The target is a Corynebacterium death-on-curing family toxin from a type II toxin-antitoxin system.

Target sequence: MPSENKGPTDEEKVADFLVRTACSLNKQCKNRVEGNNHVHAYSGYAVDMPSLESAIFAPFQVIMGQERRPGIYDRAAALLVHVAKAHAFHDGNKRTALHLAIFYLRLNGITVRPTPNAEAGADLVISVTSSEEDLDALVDYVSTTLIKWTTLNRG

Starting minibinder sequence: MFNIDDEEDSKKLSALASPETLKKLKEKIKSGEDAFDVIAPFIAFDDDVDLTPEQFEILRKILAKFE

Co-folded model of the target and the binder:
């Protein structure tokens, strides 16, 4: 395996950017909490950064010269599943995971809305966190769902 | 690397949203909020609305300045 000390690859730069993004999204969850309740100020709890980084870097791993999750929908789905299950934040893990996946699709040229509505997106993440299916099965399910939603939203 | 005082960066931001939304974003950045913390959630939390391809490309160019 090549040394990781030669500076970050393009994929590592994207993953690092997504880690920063996830933290920013989680900070803003207090301003978008149900009922627009601003009394839920940031609690000051530390983020489990090793868990967050592990969850976000996993979709971008290259094994034996091949990307593990090469499609944009597969990568977005893996981000959603891994972040939702990593529990790196004290609160807002589901919302952060959903919006990070949406952010990734947006970065990659998905101009139509990725979900039919916010409730559908929330229900998707809840089904992921409540499921005992293996992670690859959940990623396939989420990827297929996002493809279906963006296809319908174009029409 | 995003700089609200740079004419090109400011023009890109001004292309993104309604005048009312743009004013809010600019006010937050000028008040001292980190520009990334203001702009990135704008993309993510508008997940149930369409963006024009031009708007999205401009926003992506802005986000690239934070890399």
């Amino acid at each position: 395996m090549p040394s990781e000390n030669k500076g970050p690859t393009d994929e590592e730069k994207v993953a690092d950017f997504l880690v920063r993004t996830a933290c920013s999204l989680n900070k803003q969850c207090k301003n978008r909490v149900e009922g627009n309740n601003h009394v839920h100020a940031y609690s000051g709890y530390a983020v489990d950064m090793p868990s967050l980084e592990s969850a976000i870097f996993a979709p971008f791993q290259v094994i034996m010269g091949q990307e593990r999750r090469p499609g944009i929908y597969d990568r977005a789905a893996a981000l959603l599943v891994h972040v939702a299950k990593a529990h790196a934040f004290h609160d807002g893990n589901k919302r952060t995971a959903l919006h990070l996946a949406i952010f990734y699709l947006r970065l990659n040229g998905i101009t139509v809305r990725p979900t039919p509505n916010a409730e559908a997106g929330a229900d998707l993440v809840i089904s992921v966190t409540s499921s005992e299916e293996d992670l690859d099965a959940l990623v396939d399910y989420v990827s297929t769902t996002l493809i279906k939603w963006t296809t319908l939203n174009r029409g | 690397m995003f700089n609200i005082d740079d004419e090109e960066d400011s023009k890109k931001l001004s292309a993104l949203a309604s005048p009312e939304t743009l004013k809010k974003l600019k006010e937050k950045i000028k008040s001292g909020e980190d520009a990334f913390d203001v702009i990135a959630p704008f993309i993510a939390f508008d997940d149930d609305v369409d963006l024009t391809p031009e708007q999205f490309e401009i926003l992506r160019k802005i986000l690239a300045k934070f890399e």

All structures and outcomes described here are computed predictions, and none has been measured.

If the binder undergoes P41->G, its complex with the target is predicted to form far more readily. In binder helix 3, P41 rests against target L25 and Q28, which glycine only grazes. Removing the ring may let the helix settle differently: binder I43 and V49 gain contacts with target R106, while binder L51 loses its hold on target R106 and T111. This design becomes the running best.

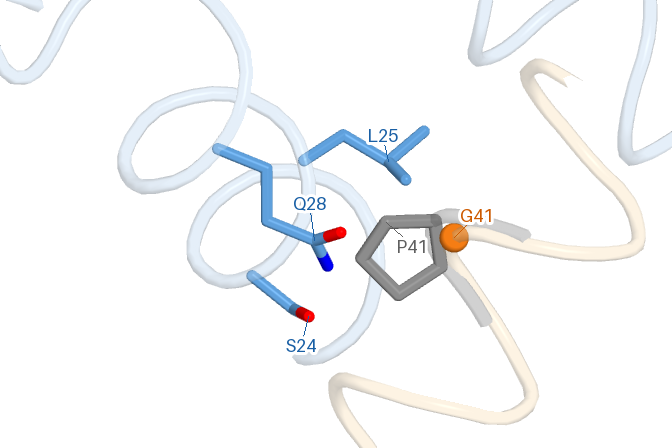
P41->G beside target S24, L25 and Q28, with the old side chain gray, the new one orange and target residues blue. Here and below, any dashes link polar atoms that lie close in one sampled model; the discussion ignores those that don't recur across predictions.

If you make A44->I and D47->Y in this binder, predicted binding goes down sharply. A44, in helix 3, nestles against target L25, H99 and F103, whereas loop residue D47 only skims the target. The mutant cannot be placed reliably, and this design does not separate the two mutations. Neither is kept.

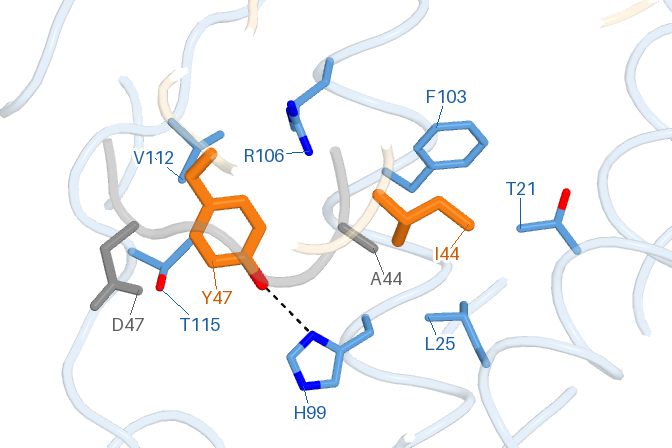
A44->I and D47->Y with target T21, L25, H99, F103, R106, V112 and T115.

On its own, A44->V is predicted to weaken binding. Valine still meets target L25, H99 and F103, but loses alanine's backbone hydrogen bond to H99. The branched side chain probably holds the helix too far out, and alanine stays.

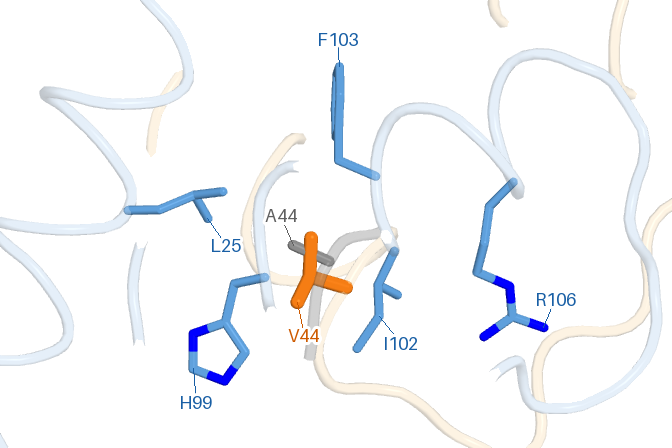
A44->V with target L25, H99, I102, F103 and R106.

For L63->F, the computed verdict is stabilizing for binding. In binder helix 4, leucine contacts target F17, while phenylalanine also reaches F103 and L107. The larger ring appears to bridge this hydrophobic patch, and the mutation joins the running best.

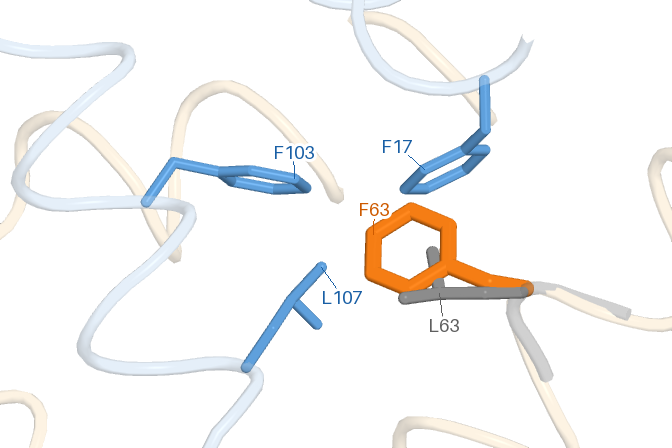
L63->F with target F17, F103 and L107.

Computationally, the binder carrying I43->V binds comparably to the running best. This helix 3 residue stops leaning on target R106 but keeps its backbone hydrogen bond there and its contact with target F103. Isoleucine's extra carbon seems to add little, though I43 is retained.

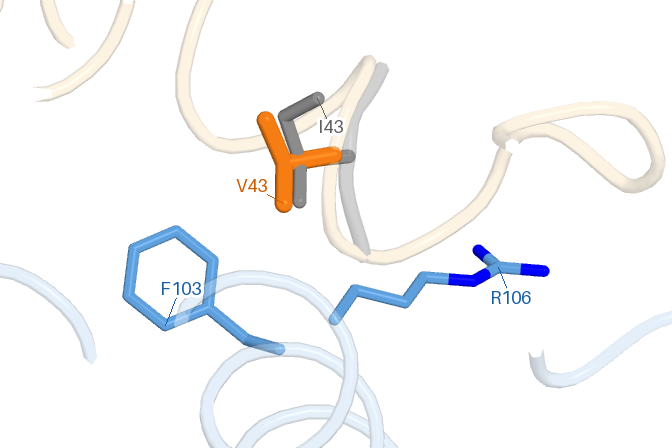
I43->V with target F103 and R106.

If helix 3 undergoes A40->L and F45->L, the complex is expected to form less readily. L40 presses on target T21, L25 and F103, which alanine hardly reaches, and L45 keeps the partners of F45 while adding target R32. However, binder I43 loses target F103 and R106, suggesting that the new packing displaces a neighbor. Both mutations are dropped.

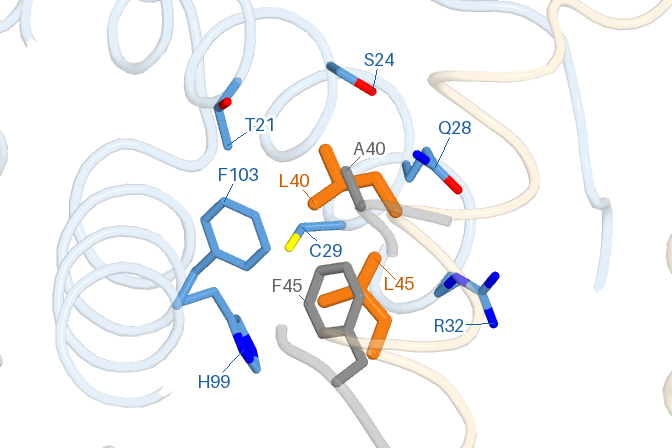
A40->L and F45->L with target T21, S24, Q28, C29, R32, H99 and F103.

K24->R is predicted to leave binding essentially unchanged. The position lies in binder helix 2, where neither lysine nor arginine makes a lasting target contact, and the positive charge is conserved. The running best keeps K24.

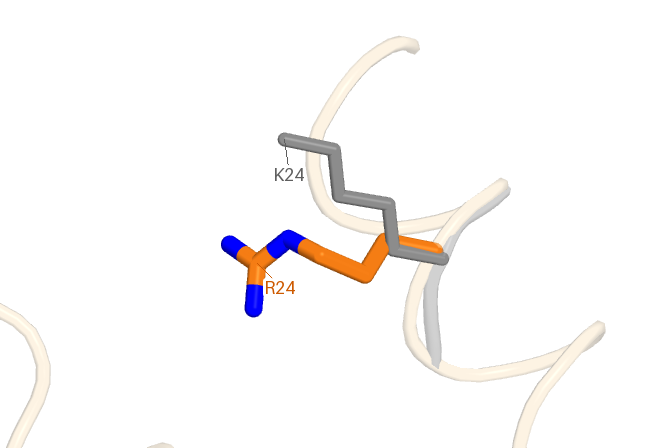
K24->R, with no target residue near enough to draw.

For L59->F, the modelled effect is strongly destabilizing for binding. Both side chains lie against target L107 from helix 4. Elsewhere, binder D47 gains a hydrogen bond to target T115, and binder D50 stops resting on target T111. These small shifts do not explain so large a loss. Leucine stays.

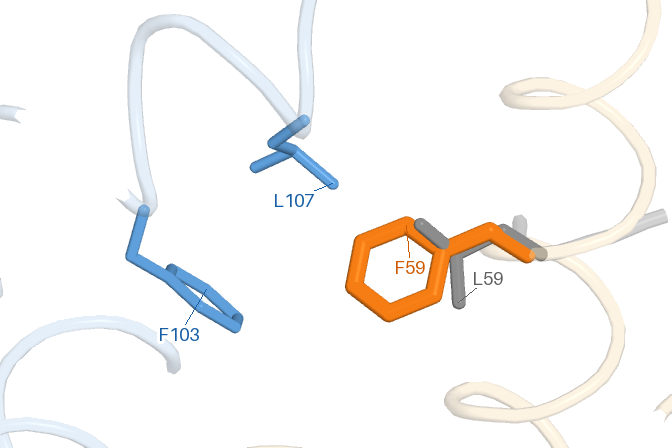
L59->F with target F103 and L107.

Computationally, the binder carrying F36->L and I43->L binds very unfavorably compared with the running best. In helix 3, the F36 ring spans target F17, R20, T21 and S24, but leucine retains only F17. L43 loses its packing against target R106, as the tolerated valine does. This points toward position 36 without isolating it, and neither mutation is kept.

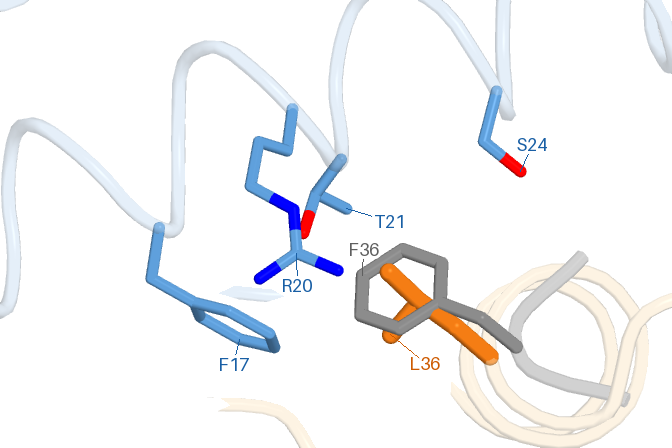
F36->L with target F17, R20, T21 and S24.

If the binder undergoes A44->F, the complex is predicted to form far less readily. No dependable bound arrangement emerges. As with valine, the likely cause is too little room among target L25, H99 and F103 for more than a methyl group, so A44 remains.

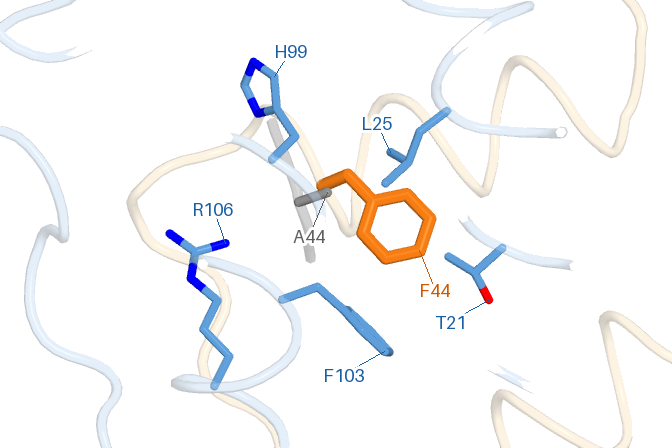
A44->F with target T21, L25, H99, F103 and R106.

If you make D47->M in the binder loop, modelled binding goes down steeply. Aspartate only brushes target R106 and V112 to P114, whereas methionine lies against R106 and hydrogen bonds to it through the backbone. Binder D46 and V49 lose their own contacts with R106, so the new interaction may come at the expense of the surrounding loop. The mutation is discarded.

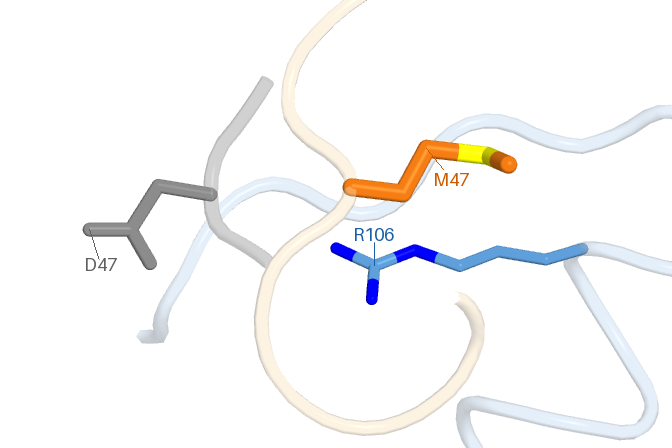
D47->M with target R106, the old binder superimposed on the new pose.

F36->I is predicted to weaken binding greatly. Isoleucine keeps target F17 and R20 but loses T21 and S24. Binder D37 also gives up its salt bridge to target K27, and new salt bridges from binder D34 and D37 to target R20 evidently do not compensate. A broad ring seems to cover this helical surface better, and F36 stays.

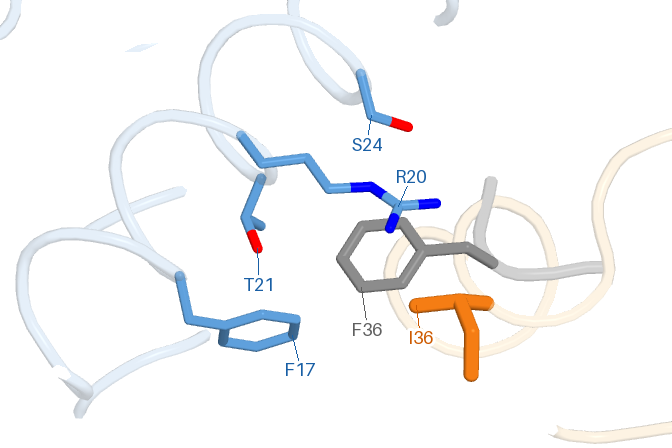
F36->I with target F17, R20, T21 and S24.

For F45->D, the computed verdict is strongly destabilizing for binding. Phenylalanine sits against target L25, Q28, C29 and H99, while aspartate holds no persistent contact. Neighboring binder A44 also loses target F103 and its hydrogen bond to H99. A short, charged side chain is costly to bury and presumably cannot replace the ring, which is retained.

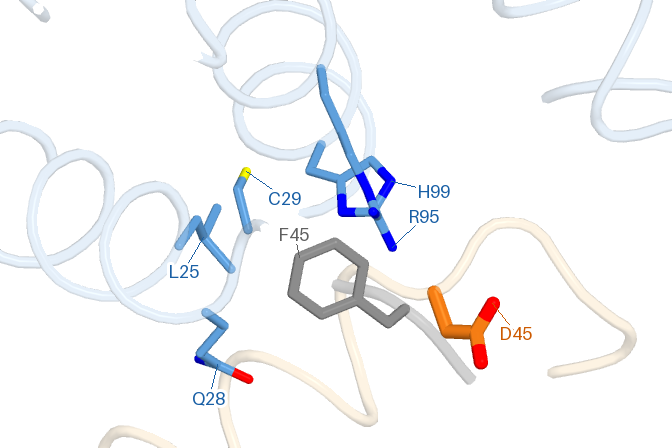
F45->D with target L25, Q28, C29, R95 and H99.

Computationally, the binder carrying D47->P and D48->N binds favorably compared with the running best. Proline settles against target P114, which D47 only skims, and N48 lightly meets target R106, where D48 has no stable partner. A stiffer loop, added nonpolar contact or less repulsion among the loop's aspartates could each contribute. The mutations are carried forward together, their separate effects unknown.

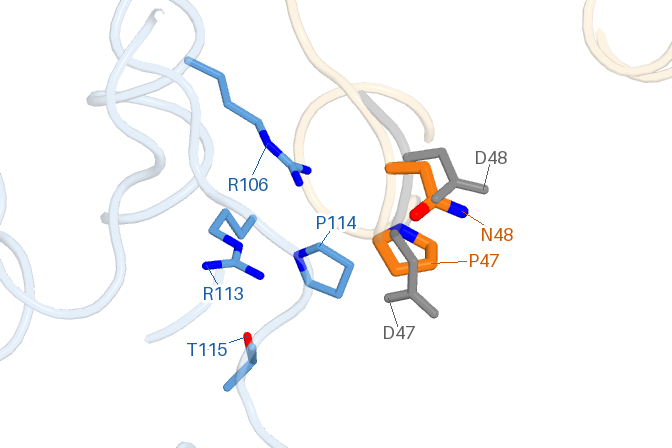
D47->P and D48->N with target R106, R113, P114 and T115.

If helix 4 undergoes F56->V, the complex is predicted to form more readily. Phenylalanine lies on target L107 and N108, while valine makes only glancing contacts. Binder R60 now hydrogen bonds to target N108 and the L107 backbone, suggesting that the bulky ring obstructs these polar interactions. V56 enters the running best.

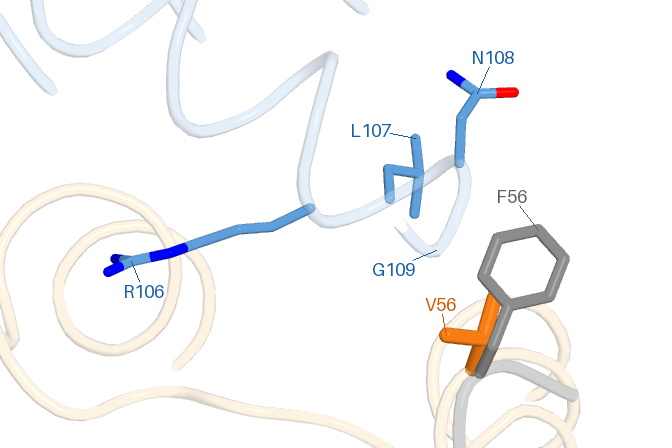
F56->V with target R106, L107, N108 and G109.

If you make F63->Q in this binder, expected binding goes down. Glutamine keeps target F17 but loses F103 and L107, leaving the same limited reach as leucine. This supports the idea that the hydrophobic patch suits a large nonpolar ring, and F63 is kept.

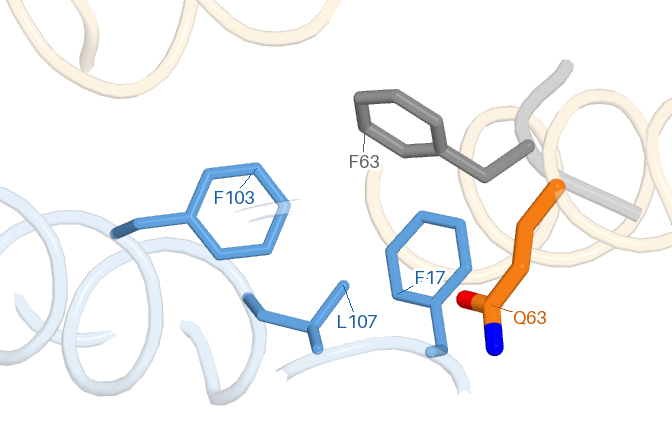
F63->Q with target F17, F103 and L107.

Together, F36->V and F45->I are predicted to weaken binding severely. Of the surfaces that the helix 3 rings cover, V36 merely grazes target R20 and I45 holds only target H99. The salt bridge from binder D37 to target K27 also disappears. Both smaller side chains plausibly contribute to the loss, and neither is adopted.

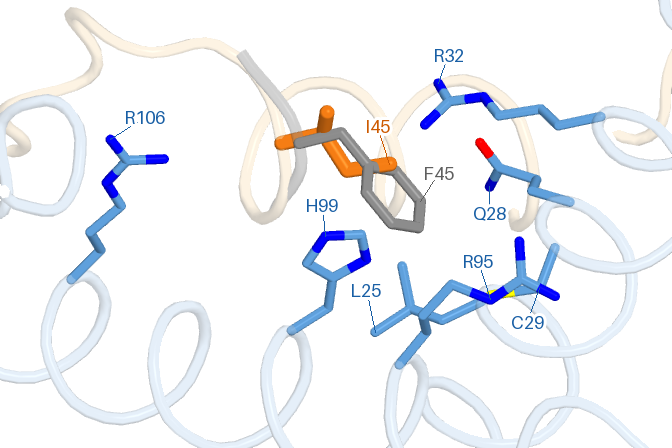
F45->I with target L25, Q28, C29, R32, R95, H99 and R106.

For R60->F with F66->L, both in helix 4, the modelled effect is destabilizing for binding. F60 touches target L107, but its ring cannot donate arginine's hydrogen bonds. L66 loses the backbone hydrogen bond to target R20, and binder F63 slips off target L107. The cost cannot be assigned to either mutation alone, and the running best stands.

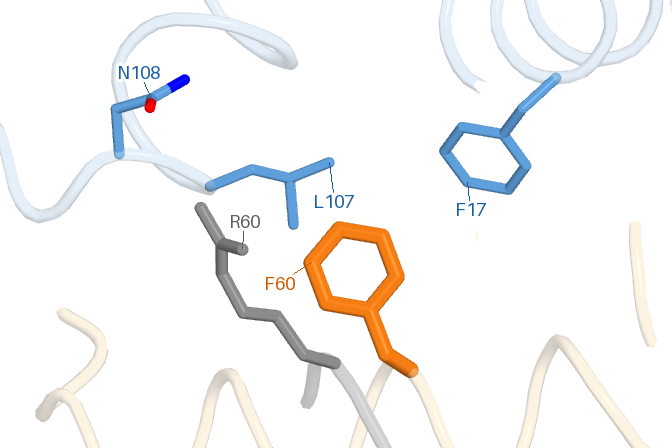
R60->F with target F17, L107 and N108.

The best design overall carries P41->G, D47->P, D48->N, F56->V and L63->F. Its interface is modelled with confidence, and it is predicted to bind far better than the starting minibinder.

Final sequence: MFNIDDEEDSKKLSALASPETLKKLKEKIKSGEDAFDVIAGFIAFDPNVDLTPEQVEILRKIFAKFE

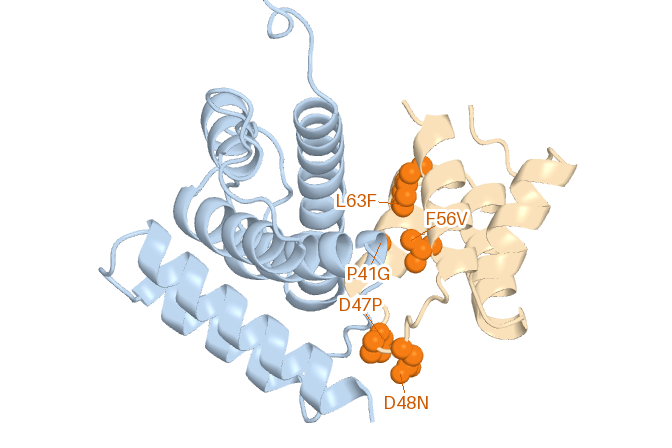
The final complex, with the target pale blue, the binder pale orange and side chains that differ from the start as orange spheres.

Against this target, the predictions favor aromatic rings at binder positions 36, 45 and 63. F36 covers target F17, R20, T21 and S24; F45 covers target L25, Q28, C29 and H99; and F63 bridges target F17, F103 and L107. Between its rings, helix 3 does best with small residues, glycine at 41 and alanine at 44, while position 43 accepts isoleucine or valine. The favored design also pairs binder D37 with target K27, places a compact valine at 56 near the hydrogen-bonding R60, and carries P47 with N48 in the loop beside target R106.

The predictions disfavor enlarging binder A44, replacing those aromatic rings with aliphatic or polar side chains, and introducing phenylalanine at 59 or methionine at 47. They also caution against new contacts gained at the cost of those that neighboring binder residues already make.